# Engineering an antibody Fv against valine–tRNA ligase

The target was the GST C-terminal domain of valine–tRNA ligase from Takifugu rubripes.

Target sequence: NAKQQSQVWQWLSFADNELTPVSCAVVFPLMGMTGLDKKIQQNSRVELMRVLKVLDQALEPRTFLVGESITLADMAVAMAVLLPFKYVLEPSDRNVLMNVTRWFTTCINQPEFLKVLGKISLCEKMVPV

Starting Fv, numbered sequentially along each chain (H: marks heavy, L: light, and target residues have no prefix): VH: QVQLVQSGAEVKKPGSSVKVSCKASGGSLFGDVISWVRQAPGQGLEWMGSIFAFQRIANYAQKFQGRVTITADESTSTAYMELSSLRSEDTAVYYCARHDPYGYDHWGQGTLVTVSS VL: DIQMTQSPSSVSASVGDRVTITCRASQGIDKLLNWYQQKPGKAPKLLIYASSYLVSGVPSRFSGSGSGTDFTLTISSLQPEDFATYYCQQIYNQHTFGQGTKVEIK

Every structure, and every gain, loss or preservation of binding, was computed rather than measured.

## The heavy-chain loops near Tyr87 and Val116

The first mutant combined H:Pro101 to Val with L:His95 to Val. The proline lay against Tyr87, while the histidine touched Gly32 and hydrogen-bonded to the Met31 backbone. With these mutations, the binder was predicted to hold the target just as firmly. H:Val101 added Leu30 and Val127, but L:Val95 lost the hydrogen bond, so the effects may have cancelled.

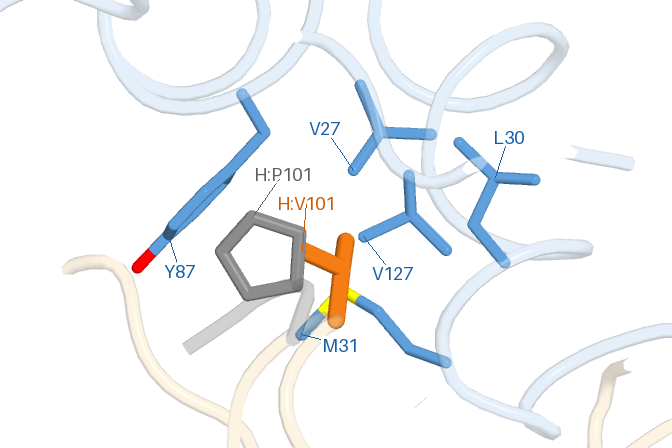
H:Pro101 to Val near Leu30, Tyr87 and Val127, with the old side chain gray, the new one orange and target residues blue. Dashes in these pictures mark polar contacts in a single prediction; the description keeps to bonds found in a majority of the models.

H:Gly31 to Tyr and H:Pro101 to Leu replaced a glycine whose backbone bonded to Lys86 and the proline beside Tyr87. The expectation was that binding would be unchanged. The tyrosine reached Met79, Val116 and Leu117, and the leucine added Leu30, Met31 and Val127. Lost hydrogen bonds to Lys86 and Val116 perhaps offset this packing.

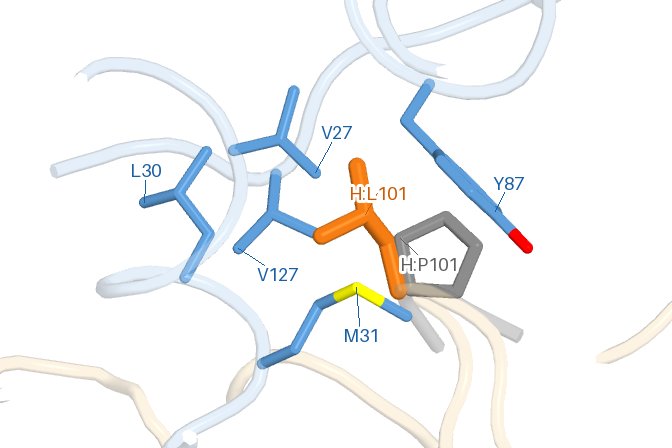
H:Pro101 to Leu near Leu30, Met31, Tyr87 and Val127.

H:Ser28 to Thr altered a residue that touched Leu117 and bonded to the Val116 backbone. The modelled complex was about as tight as that of the incumbent, the best design so far. Threonine retained the hydroxyl and its bond, merely shifting its packing to Val116.

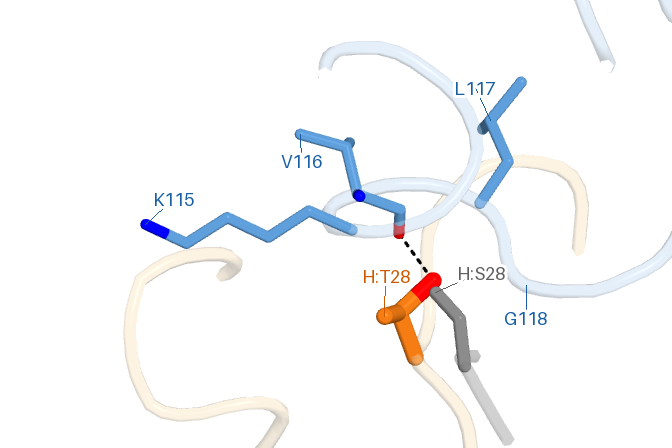
H:Ser28 to Thr beside Val116 and Leu117.

## The surface around Met31 and Gly32

L:Ile91 to Ser changed a residue held to Gly32 by a backbone-to-backbone hydrogen bond. The prediction: a better binder, which became the incumbent. Serine kept that bond and added none. Nearby, H:His99 gained a bond to the Met31 backbone and H:Pro101 reached Leu30, although H:Asn59 lost contacts. The benefit probably came indirectly, from the loops settling differently.

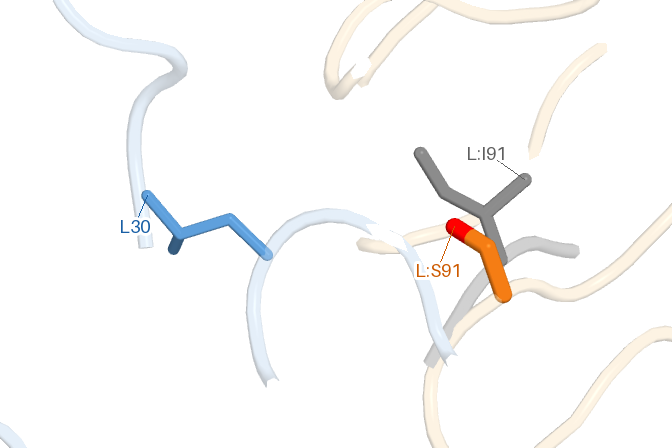
L:Ile91 to Ser near Leu30.

The next mutant, built from this incumbent, carried H:Ile57 to Val and H:Pro101 to Lys. The isoleucine rested on Phe28, and the proline now met Leu30, Met31, Tyr87 and Val127. The mutant was the weaker predicted binder. Valine still touched Phe28, but lysine kept only Tyr87, and the H:His99 bond disappeared. Lost nonpolar packing may have mattered in this background, though neither mutation was isolated.

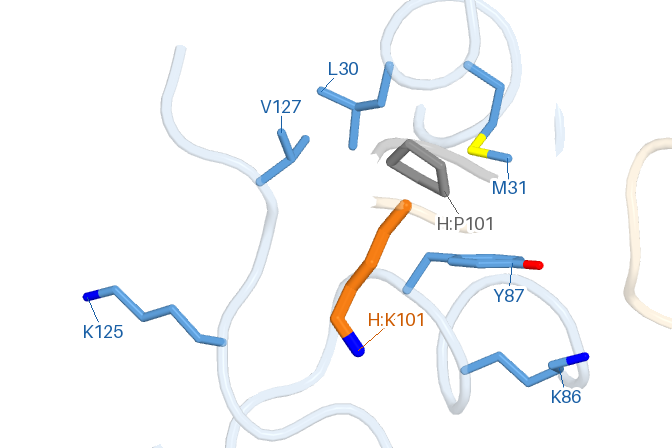
H:Pro101 to Lys near Leu30, Met31, Tyr87 and Val127.

## The patches around Lys86 and Val127

H:Gly31 to Pro replaced the glycine bonded to Lys86. Once this mutation was made, the modelled grip was looser than the incumbent's. Proline leaned on Lys86 and Ile120 without the bond, while H:Phe30 left Val116 and H:His99 lost its bond to Met31. The rigid ring may have shifted the loop unfavorably among these particular neighbors.

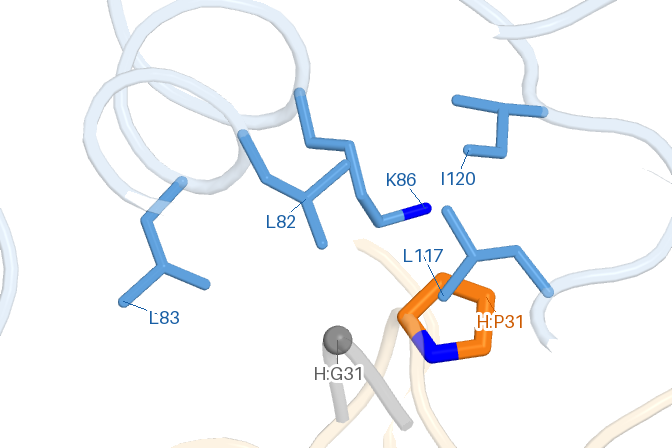
H:Gly31 to Pro near Lys86 and Ile120.

H:Phe30 to Tyr, H:Pro101 to Ala and H:Tyr102 to Lys came together. The phenylalanine covered Val116 and Leu117, and the proline sat in the patch around Tyr87. The tyrosine touched Tyr87 and Val127 and bonded to the Lys125 backbone. With all three, the binder was predicted to hold the target less firmly. H:Tyr30 added Met79, but alanine retained only Tyr87 and lysine scarcely reached the target. Thinner packing by CDR-H3, the third heavy-chain loop, was the likely cause.

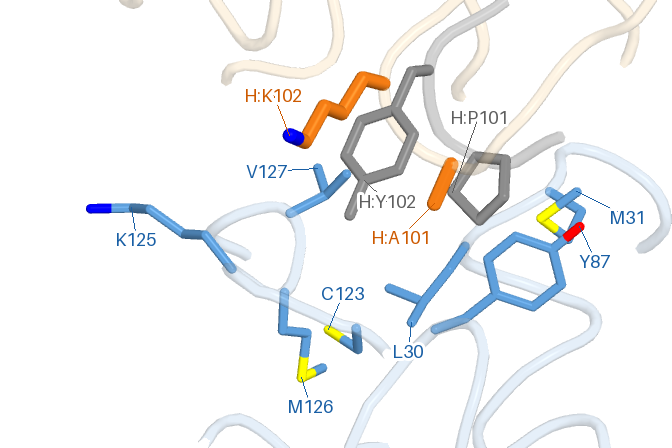
H:Pro101 to Ala and H:Tyr102 to Lys near Tyr87, Lys125 and Val127.

H:Ile57 to Val, at the Phe28 contact, was then paired with H:Tyr102 to Gln, at the ring bridging Tyr87 and Val127. The calculation suggested that the pair weakened binding. Valine again kept Phe28, whereas glutamine only grazed Lys125 and Val127. Both flexible, polar replacements of H:Tyr102 had thus lost its packing and hydrogen bond, suggesting that the aromatic ring mattered.

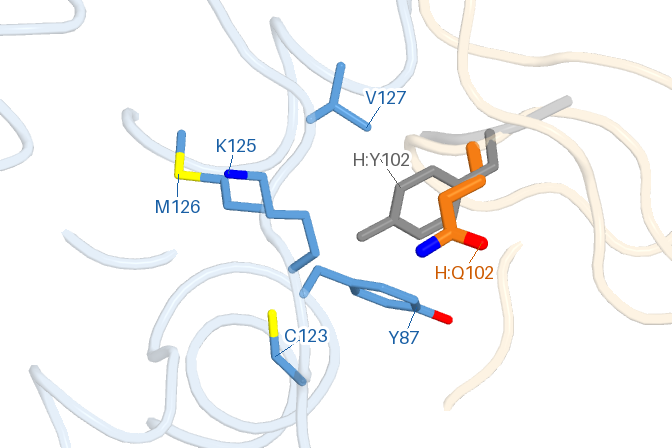
H:Tyr102 to Gln near Tyr87, Lys125 and Val127.

Another mutant carried H:Asp32 to His, H:Gln55 to Met and H:His99 to Leu. The aspartate formed a salt bridge with Lys86 and a hydrogen bond with Tyr87. The glutamine brushed Thr20, and the histidine both packed against and bonded to Met31. The computed complex was less tight than the incumbent's. Methionine found Cys24 and leucine stayed on Met31 without the bond, while H:His32 offered Lys86 only a hydrogen bond. Losing the charge pair plausibly contributed.

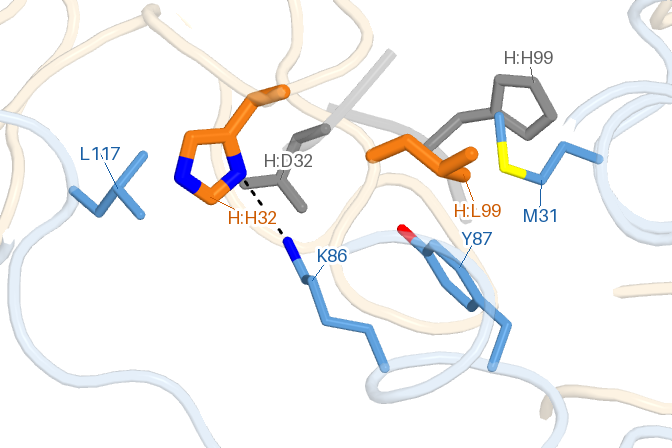
H:Asp32 to His and H:His99 to Leu near Met31, Lys86 and Tyr87.

H:Gly31 to Pro, H:Phe52 to Leu and L:Asp30 to Gly altered, respectively, the bond to Lys86, packing on Phe28 and Leu83, and a salt bridge with Lys38. The prediction: no change in binding. Proline now met Leu82 and Leu83, and leucine touched Phe28 and Met33. The salt bridge vanished, but L:Lys31 gained a backbone bond to Val129. Such gains may have compensated for a proline that was unfavorable alone.

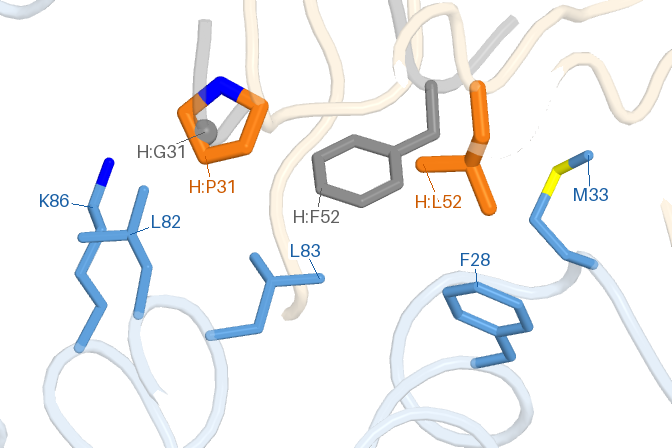
H:Gly31 to Pro and H:Phe52 to Leu near Phe28, Met33, Leu82 and Leu83.

## The loops flanking Leu30 to Met33

H:Val33 to Leu, H:His99 to Met and L:Leu32 to Phe were built into the incumbent together. Both heavy-chain residues had touched Met31, the histidine also bonding to its backbone, and the leucine had touched Val129. This mutant was the stronger predicted binder and became the incumbent. L:Phe32 spanned Leu30, Leu36, Val127 and Val129, H:Leu33 added Met33, and H:Met99 stayed on Met31 without the bond. Broader hydrophobic coverage probably helped, though no single mutation could be credited.

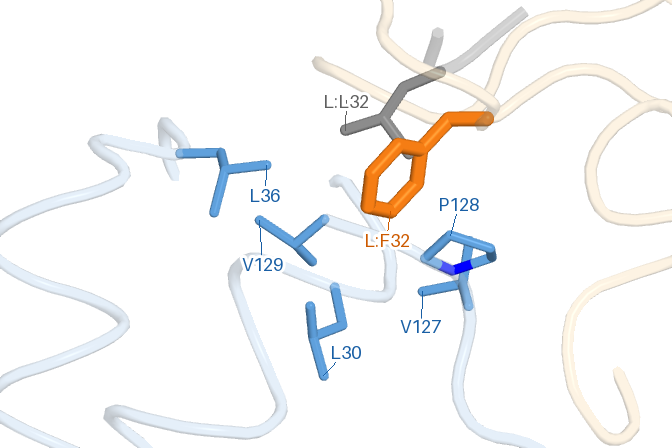
L:Leu32 to Phe among Leu30, Leu36, Val127 and Val129.

H:Gly31 to Met, H:Phe54 to Leu and L:Ser91 to Gly followed. The glycine by now only skirted Leu82, Leu83, Lys86 and Tyr87, the phenylalanine rested on Met79, and the serine bonded to Gly32. Once these were made, the modelled grip was far looser. Methionine gained Leu82, Lys86 and Ile120, and leucine kept Met79, but L:Gly91 lost the backbone bond and other light-chain contacts with Lys125 and Pro128 disappeared. Glycine's flexibility may have unsettled its loop, although the blame could not be apportioned.

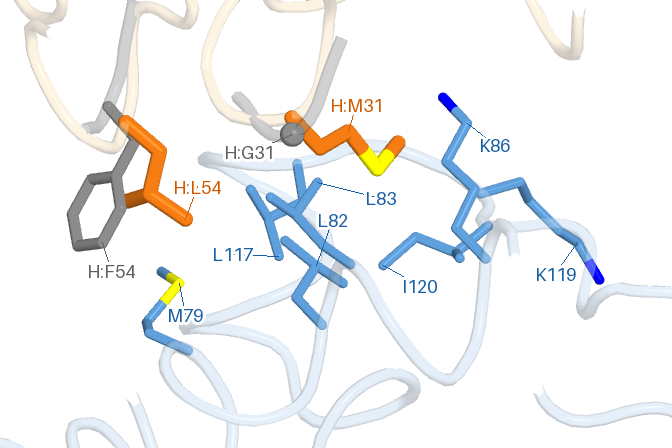
H:Gly31 to Met and H:Phe54 to Leu near Met79, Leu82, Lys86 and Ile120.

H:Ile57 to Val, on Phe28, was next combined with L:Ser91 to His, at the backbone link to Gly32. With this pair, the binder was predicted to hold the target more firmly, and it became the incumbent. Valine preserved its contact, while histidine kept the link and added a hydrogen bond to the Leu30 backbone. That bond was the likeliest explanation, though the histidine was never tried alone.

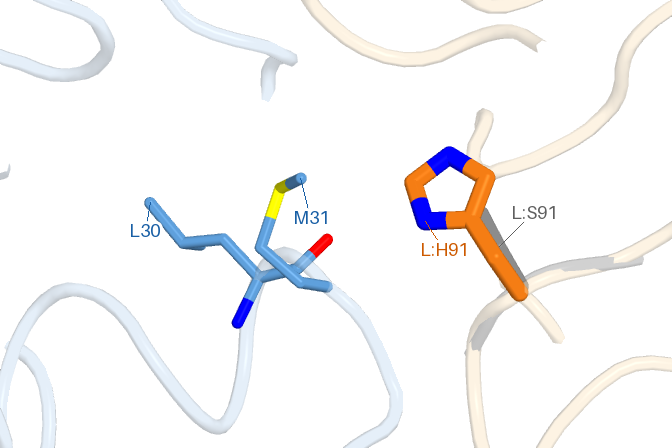
L:Ser91 to His beside Leu30 and Met31.

## The polar contacts at Lys86, Gly32 and Val116

H:Asp32 to Tyr and L:Gln94 to Leu replaced the salt-bridge partner of Lys86 and a residue whose backbone bonded to Gly32. The expectation was weaker binding. Leucine kept the backbone bond, and tyrosine packed against and hydrogen-bonded to Lys86, but H:Asn59 lost its bonds to Gly32 and Met33. As with histidine earlier, a neutral side chain seemed a poor substitute for the carboxylate.

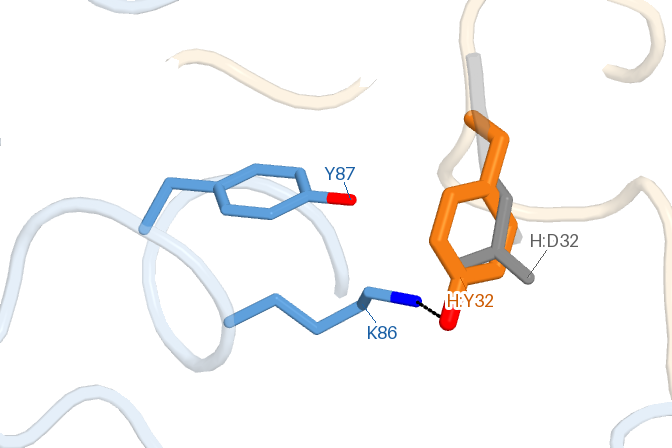
H:Asp32 to Tyr beside Lys86 and Tyr87.

H:Ser28 to Thr and H:Pro101 to Lys revisited the serine on Val116 and Leu117 and the proline, which now touched only Tyr87. The computed complex was about as tight as the incumbent's. Threonine kept the Val116 bond, lysine made little contact, and H:Phe30 lost Val116 and Leu117. The proline had less packing to lose than before, but the contacts did not fully explain the tolerance.

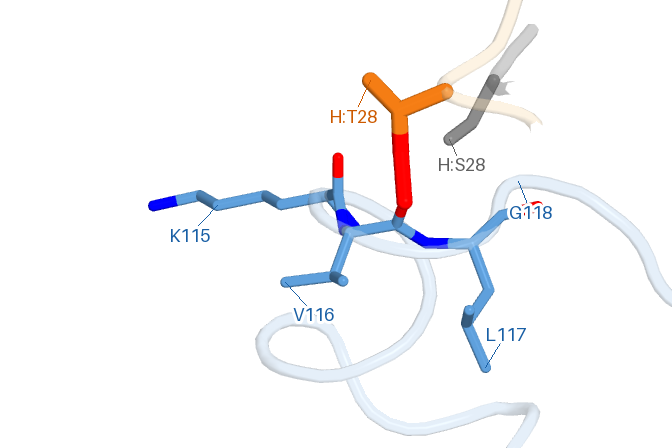
H:Ser28 to Thr near Val116 and Leu117.

## The design and its target

The best design carried H:Val33 to Leu, H:Ile57 to Val, H:His99 to Met, L:Leu32 to Phe and L:Ile91 to His, the last by way of serine. Its predicted binding was far better than the starting Fv's, and its interface was modelled with confidence.

Final sequence: VH: QVQLVQSGAEVKKPGSSVKVSCKASGGSLFGDLISWVRQAPGQGLEWMGSIFAFQRVANYAQKFQGRVTITADESTSTAYMELSSLRSEDTAVYYCARMDPYGYDHWGQGTLVTVSS VL: DIQMTQSPSSVSASVGDRVTITCRASQGIDKFLNWYQQKPGKAPKLLIYASSYLVSGVPSRFSGSGSGTDFTLTISSLQPEDFATYYCQQHYNQHTFGQGTKVEIK

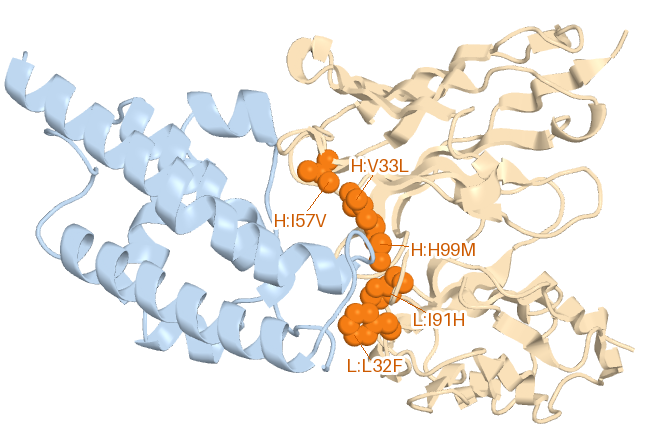
The final complex, with the target pale blue, the binder pale orange and side chains differing from the start as orange spheres.

The predictions favored broad nonpolar coverage of this target. That meant leucine and methionine at H:33 and H:99 over Met31, an aromatic ring at L:32 among Leu30, Leu36, Val127 and Val129, and H:Tyr102 between Tyr87 and Val127. Phenylalanines at H:30, H:52 and H:54 covered the helical surface from Phe28 to Leu117.

They also favored polar partners for the exposed backbone from Leu30 to Met33, notably L:His91 and H:Asn59, and an acidic H:32 opposite Lys86. Serine or threonine served at H:28, and H:101 tolerated several side chains, depending on its surroundings.

The choices to avoid, on these predictions, were proline alone at H:31 and, less certainly because they came with other mutations, neutral residues at H:32, lysine or glutamine at H:102, and glycine at L:91.